# A helical minibinder against a Bacillus DUF4825 protein

A tryptophan lay on one strand of the site, among other hydrophobic side chains and several charged ones. The target was a DUF4825 domain-containing protein from an unclassified Bacillus, and the binder was a 63-residue miniprotein that met it mainly through helices 1 and 3.

Target sequence: MKRNTFLITITLLAAFFAYNYFSIEQTTYGDVVSNLLKDNETVIRVEISKTSYNDNAVTSRKTAIISNEDSINRLLKEPVDMELKTHDRNPAIVYWLTFYTDVEEIKGFDIIMDNELALIGKEQYRISGNNKLAETIENLHIDWETH

Starting binder: PPDFESMSPQDIFIYFQENRGQRYSDRYKEDAAKAREAISRYYKQYKPDRREEKLDMFDRYAQ

Structure prediction before any mutation:
Amino acid sequence: MKRNTFLITITLLAAFFAYNYFSIEQTTYGDVVSNLLKDNETVIRVEISKTSYNDNAVTSRKTAIISNEDSINRLLKEPVDMELKTHDRNPAIVYWLTFYTDVEEIKGFDIIMDNELALIGKEQYRISGNNKLAETIENLHIDWETH
Amino acid sequence: PPDFESMSPQDIFIYFQENRGQRYSDRYKEDAAKAREAISRYYKQYKPDRREEKLDMFDRYAQ
């Protein structure tokens, strides 16, 4: 009965690979962030650091605190349609954002990212296309404090 | 191994970024355990409501 067993095995392997290929979950920045923010939470402050490297050694870090409502709204809204796919690799630590909310017992959340990968909260993502969040950061004209 | 107690959490994360090629080694795992305790004490002192989140984030980043 070896031919039927072989065909069944090949079919199961093909289904396994197809399932894994099509099970890659795709989402958006807006959905991820809205799930991390409860309905009654408002972001009131974002702390950002940007780290630069030469030969894998940190050469500079600059930081900023963003409390301006318009700037916070841009950080939350401009990347809203940025596509994310679940991924199993960590980003390099290029941007580190910490979002603070106004609700007691808030936990807030962090984003660590480079141009292509992000760790948002506890989940790892690949960024599809342009990193719209990085673009927003660079367009905010942030008054960086250099360290 | 560096003194994690004297480092910021971001510098601790960067250390593990730099050493990721060694993540299966016993040394890396021992360093990660020590770093986790240093991060825990940092946030317990400075931002205790964020401590659990930061430990979870570190666990994800260092694995």
């Amino acid at each position: 009965m070896k031919r039927n067993t072989f065909l069944i095995t090949i079919t199961l392997l093909a289904a396994f690979f197809a399932y894994n290929y099509f099970s890659i979950e795709q989402t958006t920045y807006g959905d991820v962030v809205s799930n991390l923010l409860k309905d009654n939470e408002t972001v009131i402050r974002v702390e950002i650091s940007k780290t630069s490297y030469n030969d894998n050694a940190v050469t500079s870090r600059k930081t900023a605190i963003i409390s301006n409502e318009d700037s916070i709204n841009r950080l939350l809204k401009e990347p809203v349609d940025m596509e994310l796919k679940t991924h199993d690799r960590n980003p390099a630590i290029v941007y580190w954002l910490t979002f603070y909310t106004d609700v007691e017992e808030i936990k807030g959340f962090d984003i660590i990212m480079d141009n292509e990968l992000a760790l948002i909260g506890k989940e790892q993502y690949r960024i599809s296309g342009n990193n719209k969040l990085a673009e927003t950061i660079e367009n905010l004209h942030i008054d960086w404090e250099t360290h | 191994p560096p003194d994690f107690e004297s480092m910021s959490p971001q510098d601790i994360f960067i250390y593990f970024q730099e050493n990721r090629g060694q993540r299966y080694s016993d040394r890396y795992k021992e360093d990660a355990a020590k770093a986790r305790e240093a991060i825990s004490r940092y946030y317990k002192q400075y931002k205790p409501d964020r401590r659990e989140e930061k430990l979870d984030m570190f666990d994800r980043y260092a694995q």

All structures and outcomes here were computed rather than measured, and real binding may differ. Each mutant was made from, and compared with, the best design so far, called the template. Changes always refer to binder residues.

## 1. E18L

E18L was predicted to strengthen binding. The glutamate on helix 1 had only grazed target N56, whereas leucine lay against target Y53 and N56 and made a backbone hydrogen bond to the latter. A nonpolar side chain probably suited the tyrosine ring better. This mutant became the template.

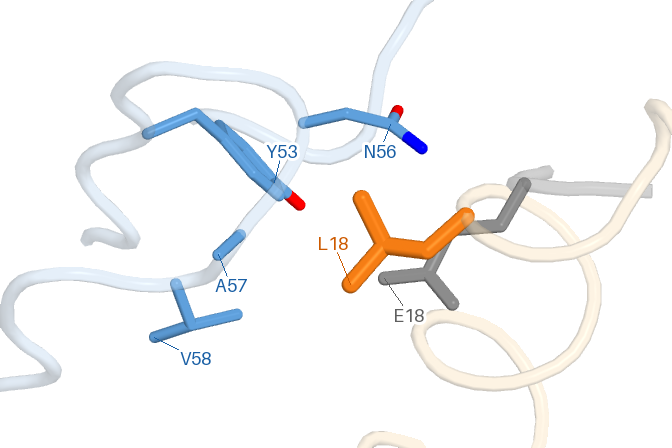
E18L beside target Y53 and N56, with the old side chain gray, the new one orange and target residues blue. In every panel, a dashed line is a polar contact in that particular model; only those that persist from model to model count as bonds in the text.

## 2. K47F/E53Q/Y61R

K47F/E53Q/Y61R left predicted binding about the same, and was not kept. In the binder's loop, F47 traded a hydrogen bond to target Y100 for packing. On helix 3, Q53 removed a negative charge near target D110 and hydrogen-bonded to the target backbone at G121, while R61 reproduced the tyrosine's contacts with target N90, P91 and I93. Gains and losses may have cancelled.

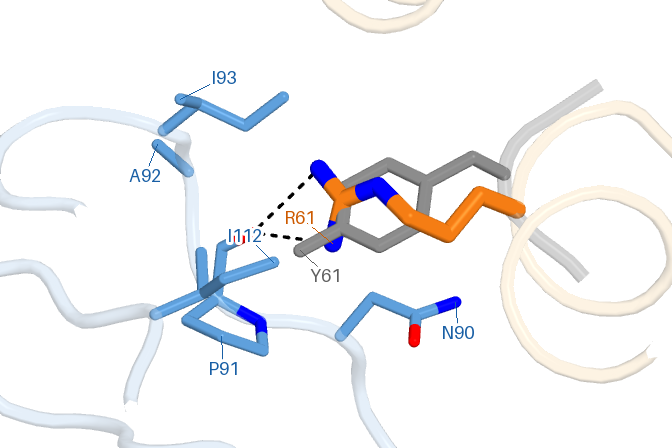
Y61R with target N90, P91 and I93.

## 3. I14L/Q17R/L18R

I14L/Q17R/L18R was predicted to weaken binding greatly. L14 kept target Y53 but lost T51 and I93. R17 exchanged hydrogen bonds to target Y53 and the I93 backbone for one to the P91 backbone, and R18 hardly reached target N56. Helix 1 seemed to fit less closely, though no single change could be blamed.

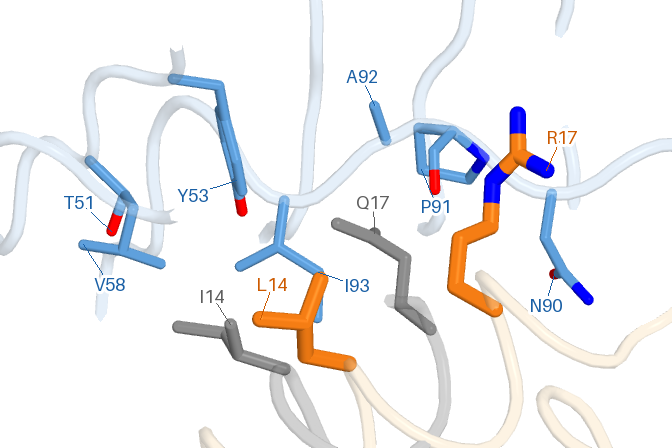
Q17R and I14L among target T51, Y53, P91 and I93.

## 4. K47A

With K47A, predicted binding was essentially unchanged, and the template stayed. Alanine gave up the hydrogen bond to target Y100 and the contact with target K107, suggesting that neither contributed much.

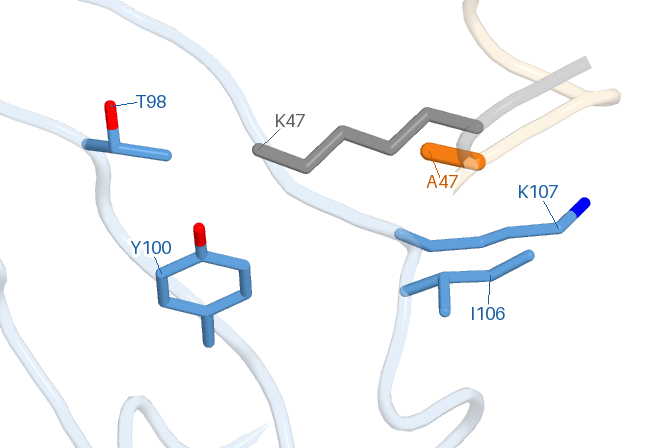
K47A near target Y100, I106 and K107.

## 5. L18A

L18A was predicted to weaken binding. Alanine lost target Y53 and only brushed N56, so a methyl group was apparently too short to cover this surface.

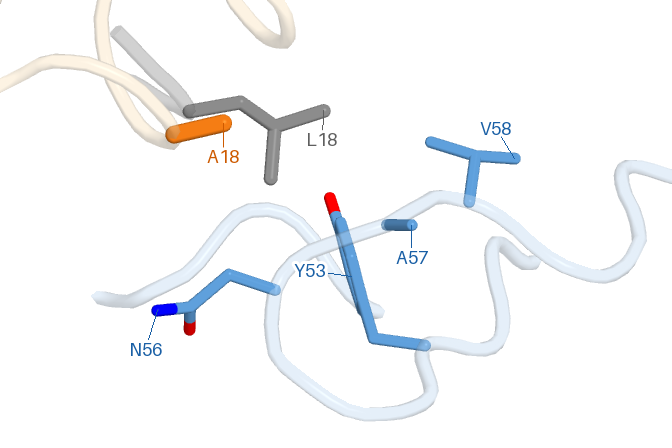
L18A beside target Y53 and N56.

## 6. I14L/Q17L/M57F

Predicted binding weakened sharply with I14L/Q17L/M57F. In the template, I14 and Q17 had both engaged target Y53 and I93, and M57 had rested on target I112 and L119. The mutant could not be placed reliably, so its contacts offered no explanation, although leucine could not have made glutamine's side-chain hydrogen bonds.

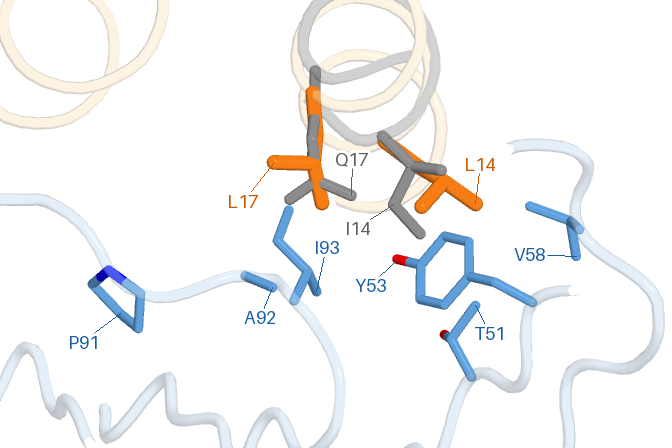
I14L and Q17L with target T51, Y53 and I93.

## 7. R50K

R50K was predicted to weaken binding. On helix 3, arginine had leaned on target K107 and formed a salt bridge with D110; lysine made only a hydrogen bond to the target backbone at G108. Positive charge alone seemed insufficient without arginine's reach and broad guanidinium group.

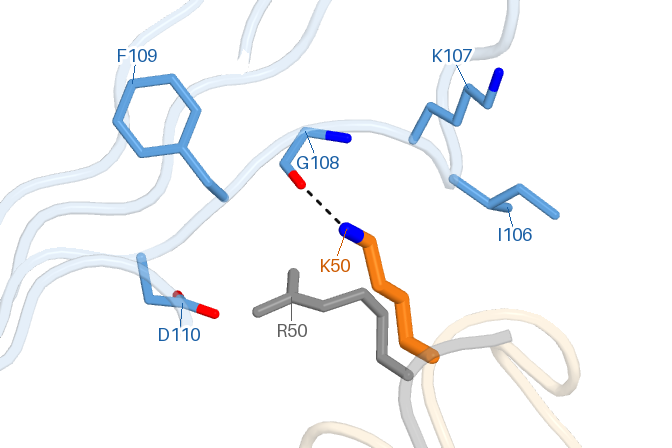
R50K near target K107, G108 and D110.

## 8. L18Q

Weaker binding was predicted for L18Q. Glutamine hydrogen-bonded to the backbone of target N56 but lost leucine's packing on Y53 and N56. Nonpolar contact appeared to matter more here than a polar bond.

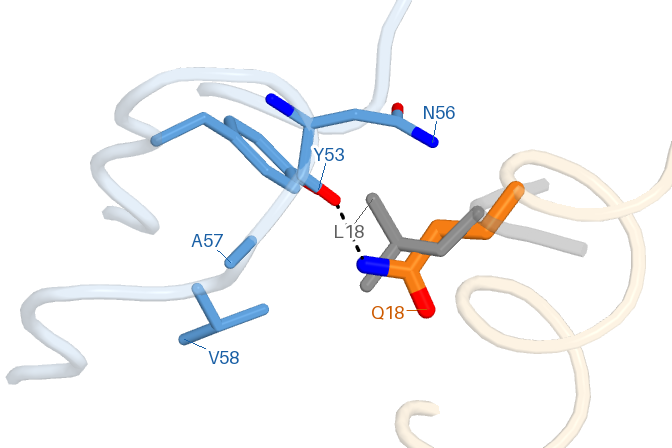
L18Q beside target Y53 and N56.

## 9. K47M

K47M made no appreciable difference to predicted binding and was not carried forward. Methionine settled against target I106 instead of Y100 and K107, again suggesting a tolerant loop position.

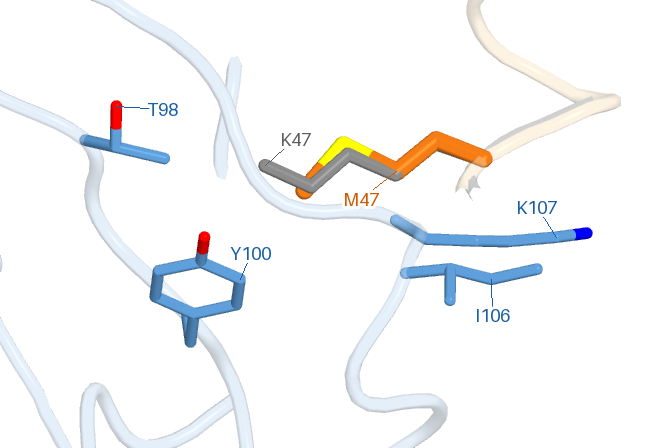
K47M near target Y100, I106 and K107.

## 10. Y61A

Y61A was predicted to weaken binding. The tyrosine had covered target N90 and I93 and hydrogen-bonded to the P91 backbone, whereas alanine kept only a faint contact with N90. New contacts from binder F13 and Y46 evidently did not compensate.

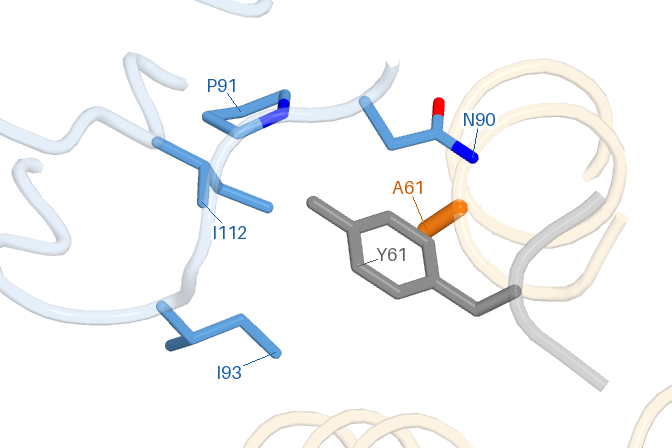
Y61A with target N90, P91, I93 and I112.

## 11. K47A/M57I/R60L

Together, K47A/M57I/R60L were predicted to strengthen binding, and all three entered the template. A47 made no lasting contact, and I57 kept target L119 while losing I112. R60 had only skimmed the surface, whereas L60 made a backbone hydrogen bond to target N90. Binder D56 also gained a salt bridge with target K122.

Since K47A alone had been neutral, the gain probably came from one or both helix 3 changes. Removing a positive charge near target K122 may have helped.

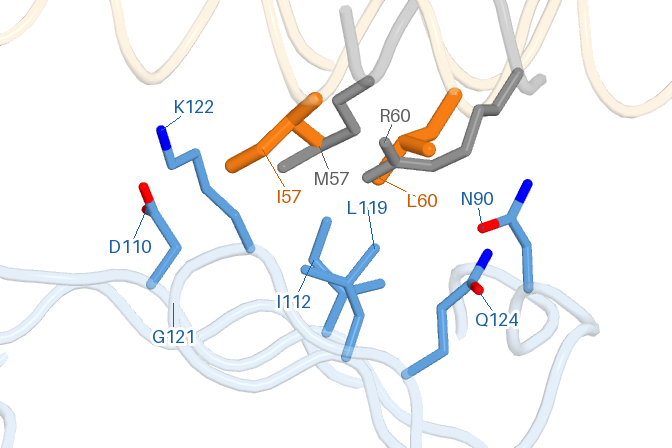
M57I and R60L among target N90, I112, L119 and K122.

## 12. D56E

Predicted binding held steady with D56E. Both acids lay against target K122 and formed a salt bridge with it, so the extra methylene appeared to add nothing. The template retained D56.

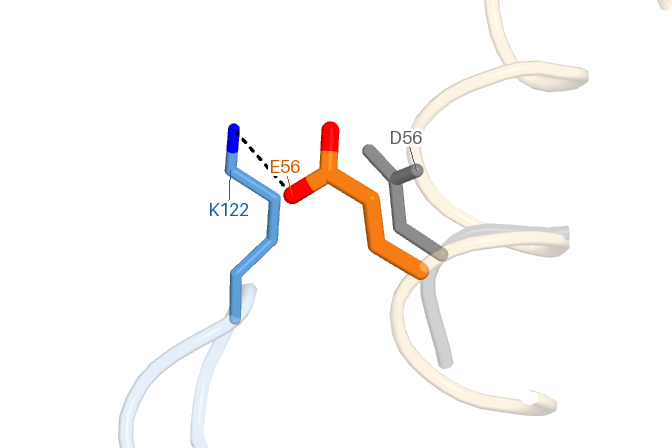
D56E beside target K122.

## 13. F13A

F13A was predicted to strengthen binding and was carried forward. Alanine on helix 1 still touched target W96, as phenylalanine had. Meanwhile binder I57 gained contact with that tryptophan, and binder L60 with target L119. Removing the bulky ring may have let helix 3 settle closer.

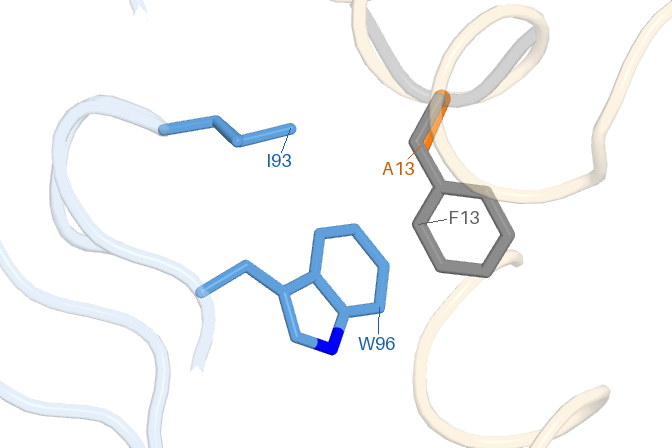
F13A with target I93 and W96.

## 14. Y61K

Y61K was predicted to weaken binding severely. Lysine held none of the tyrosine's contacts with target N90, P91, I93 and I112. The binder shifted, and its E53, K54 and I57 lost their hold on target K122, D110 and W96, respectively. Arginine had preserved the local contacts in mutant 2, so the trouble was perhaps the lack of a flat, hydrogen-bonding group more than the charge.

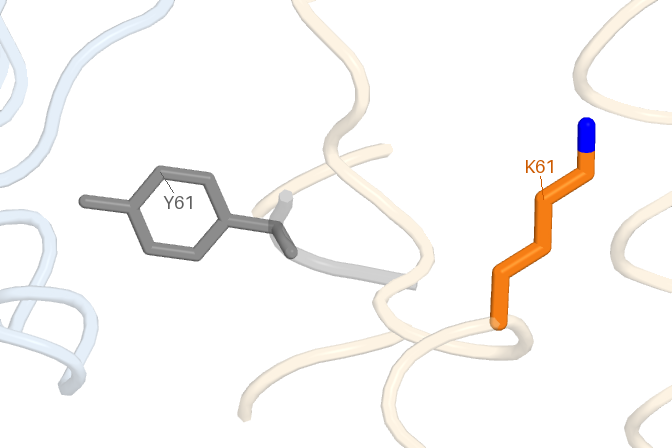
Y61K, with the old binder laid onto the new pose and no target residue near enough to draw.

## 15. D11F/R50V/K54E

Much weaker binding was predicted for D11F/R50V/K54E. Each change removed a salt bridge: binder D11 had paired with target R61, and binder R50 and K54 with target D110. F11 instead touched target T63, V50 found no stable partner, and E54 scarcely reached target K122. Lost charge pairing was the likely cause, but the individual costs could not be separated.

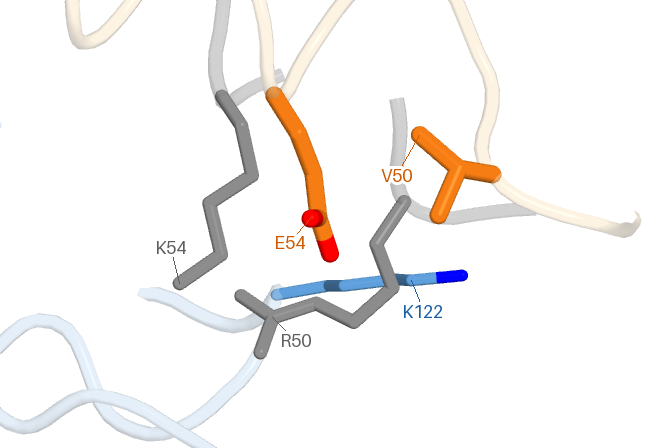
R50V and K54E with target K122, the old binder laid onto the new pose.

## 16. L18V

L18V was predicted to leave binding much as it was, so L18 stayed. Valine preserved the packing on target Y53 and N56 and the backbone hydrogen bond, apparently supplying the nonpolar bulk that alanine had lacked.

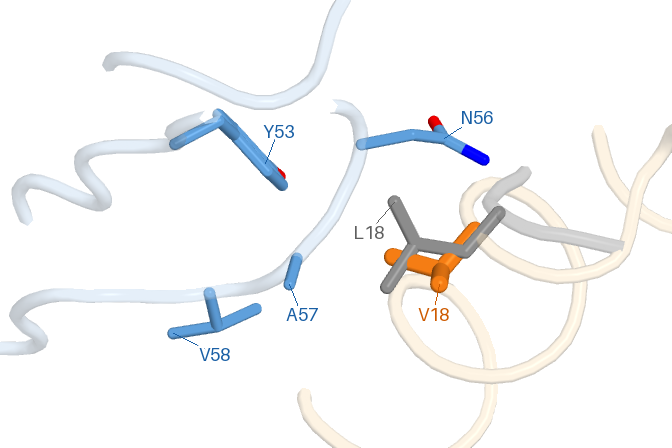
L18V beside target Y53 and N56.

## 17. I57L

For I57L, predicted binding was about equal to the template's, and I57 was retained. Leucine kept target D110 and L119 but lost W96, suggesting that this particular tryptophan contact was dispensable and did not alone explain the gain from F13A.

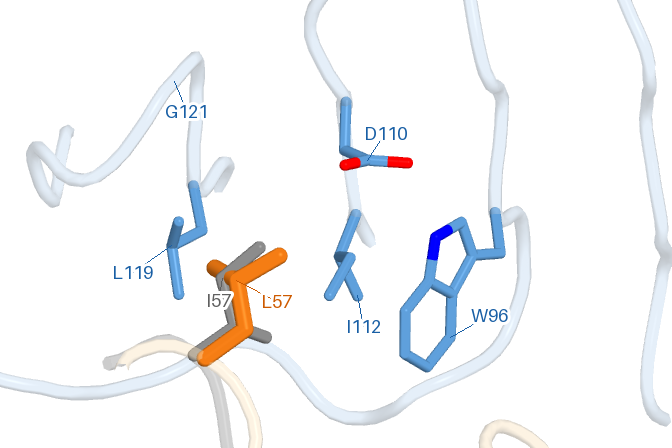
I57L among target W96, D110 and L119.

## The final design and what the target wants

Mutant 13 was the best overall. It carried F13A/E18L/K47A/M57I/R60L and was predicted to bind far more strongly than the starting design, with a confidently modelled interface.

Final binder: PPDFESMSPQDIAIYFQLNRGQRYSDRYKEDAAKAREAISRYYKQYAPDRREEKLDIFDLYAQ

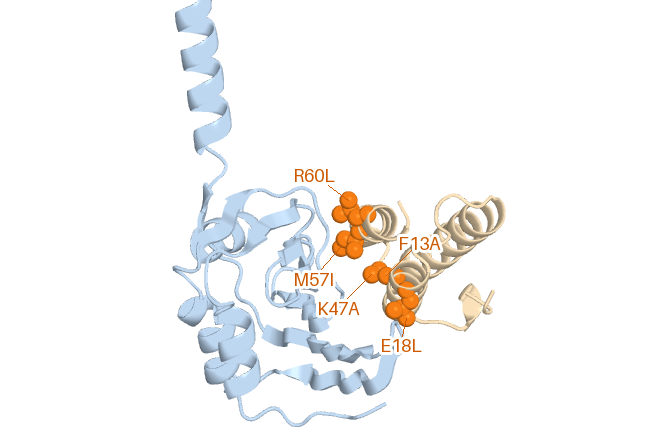
The final complex, with the target pale blue, the binder pale orange and side chains that differ from the start as orange spheres.

On binder helix 1, the predictions favored alanine over phenylalanine at 13, facing target W96, and a branched nonpolar residue, leucine or valine, at 18 against target Y53. They also supported keeping I14 and Q17 against target Y53 and I93, and D11 opposite target R61, though these were changed only in combinations. Binder Q10 hydrogen-bonded to target S49 and R61 but was never varied.

On helix 3, they favored arginine at 50 and probably lysine at 54 for target D110, either acid at 56 for target K122, and tyrosine at 61 against target N90 and I93. Isoleucine or leucine at 57, together with leucine at 60, suited the surface around target L119. Loop position 47 was tolerant.

The predictions argued against alanine or glutamine at 18, lysine at 50, alanine or lysine at 61, and removing the salt bridges to target R61 and D110 together.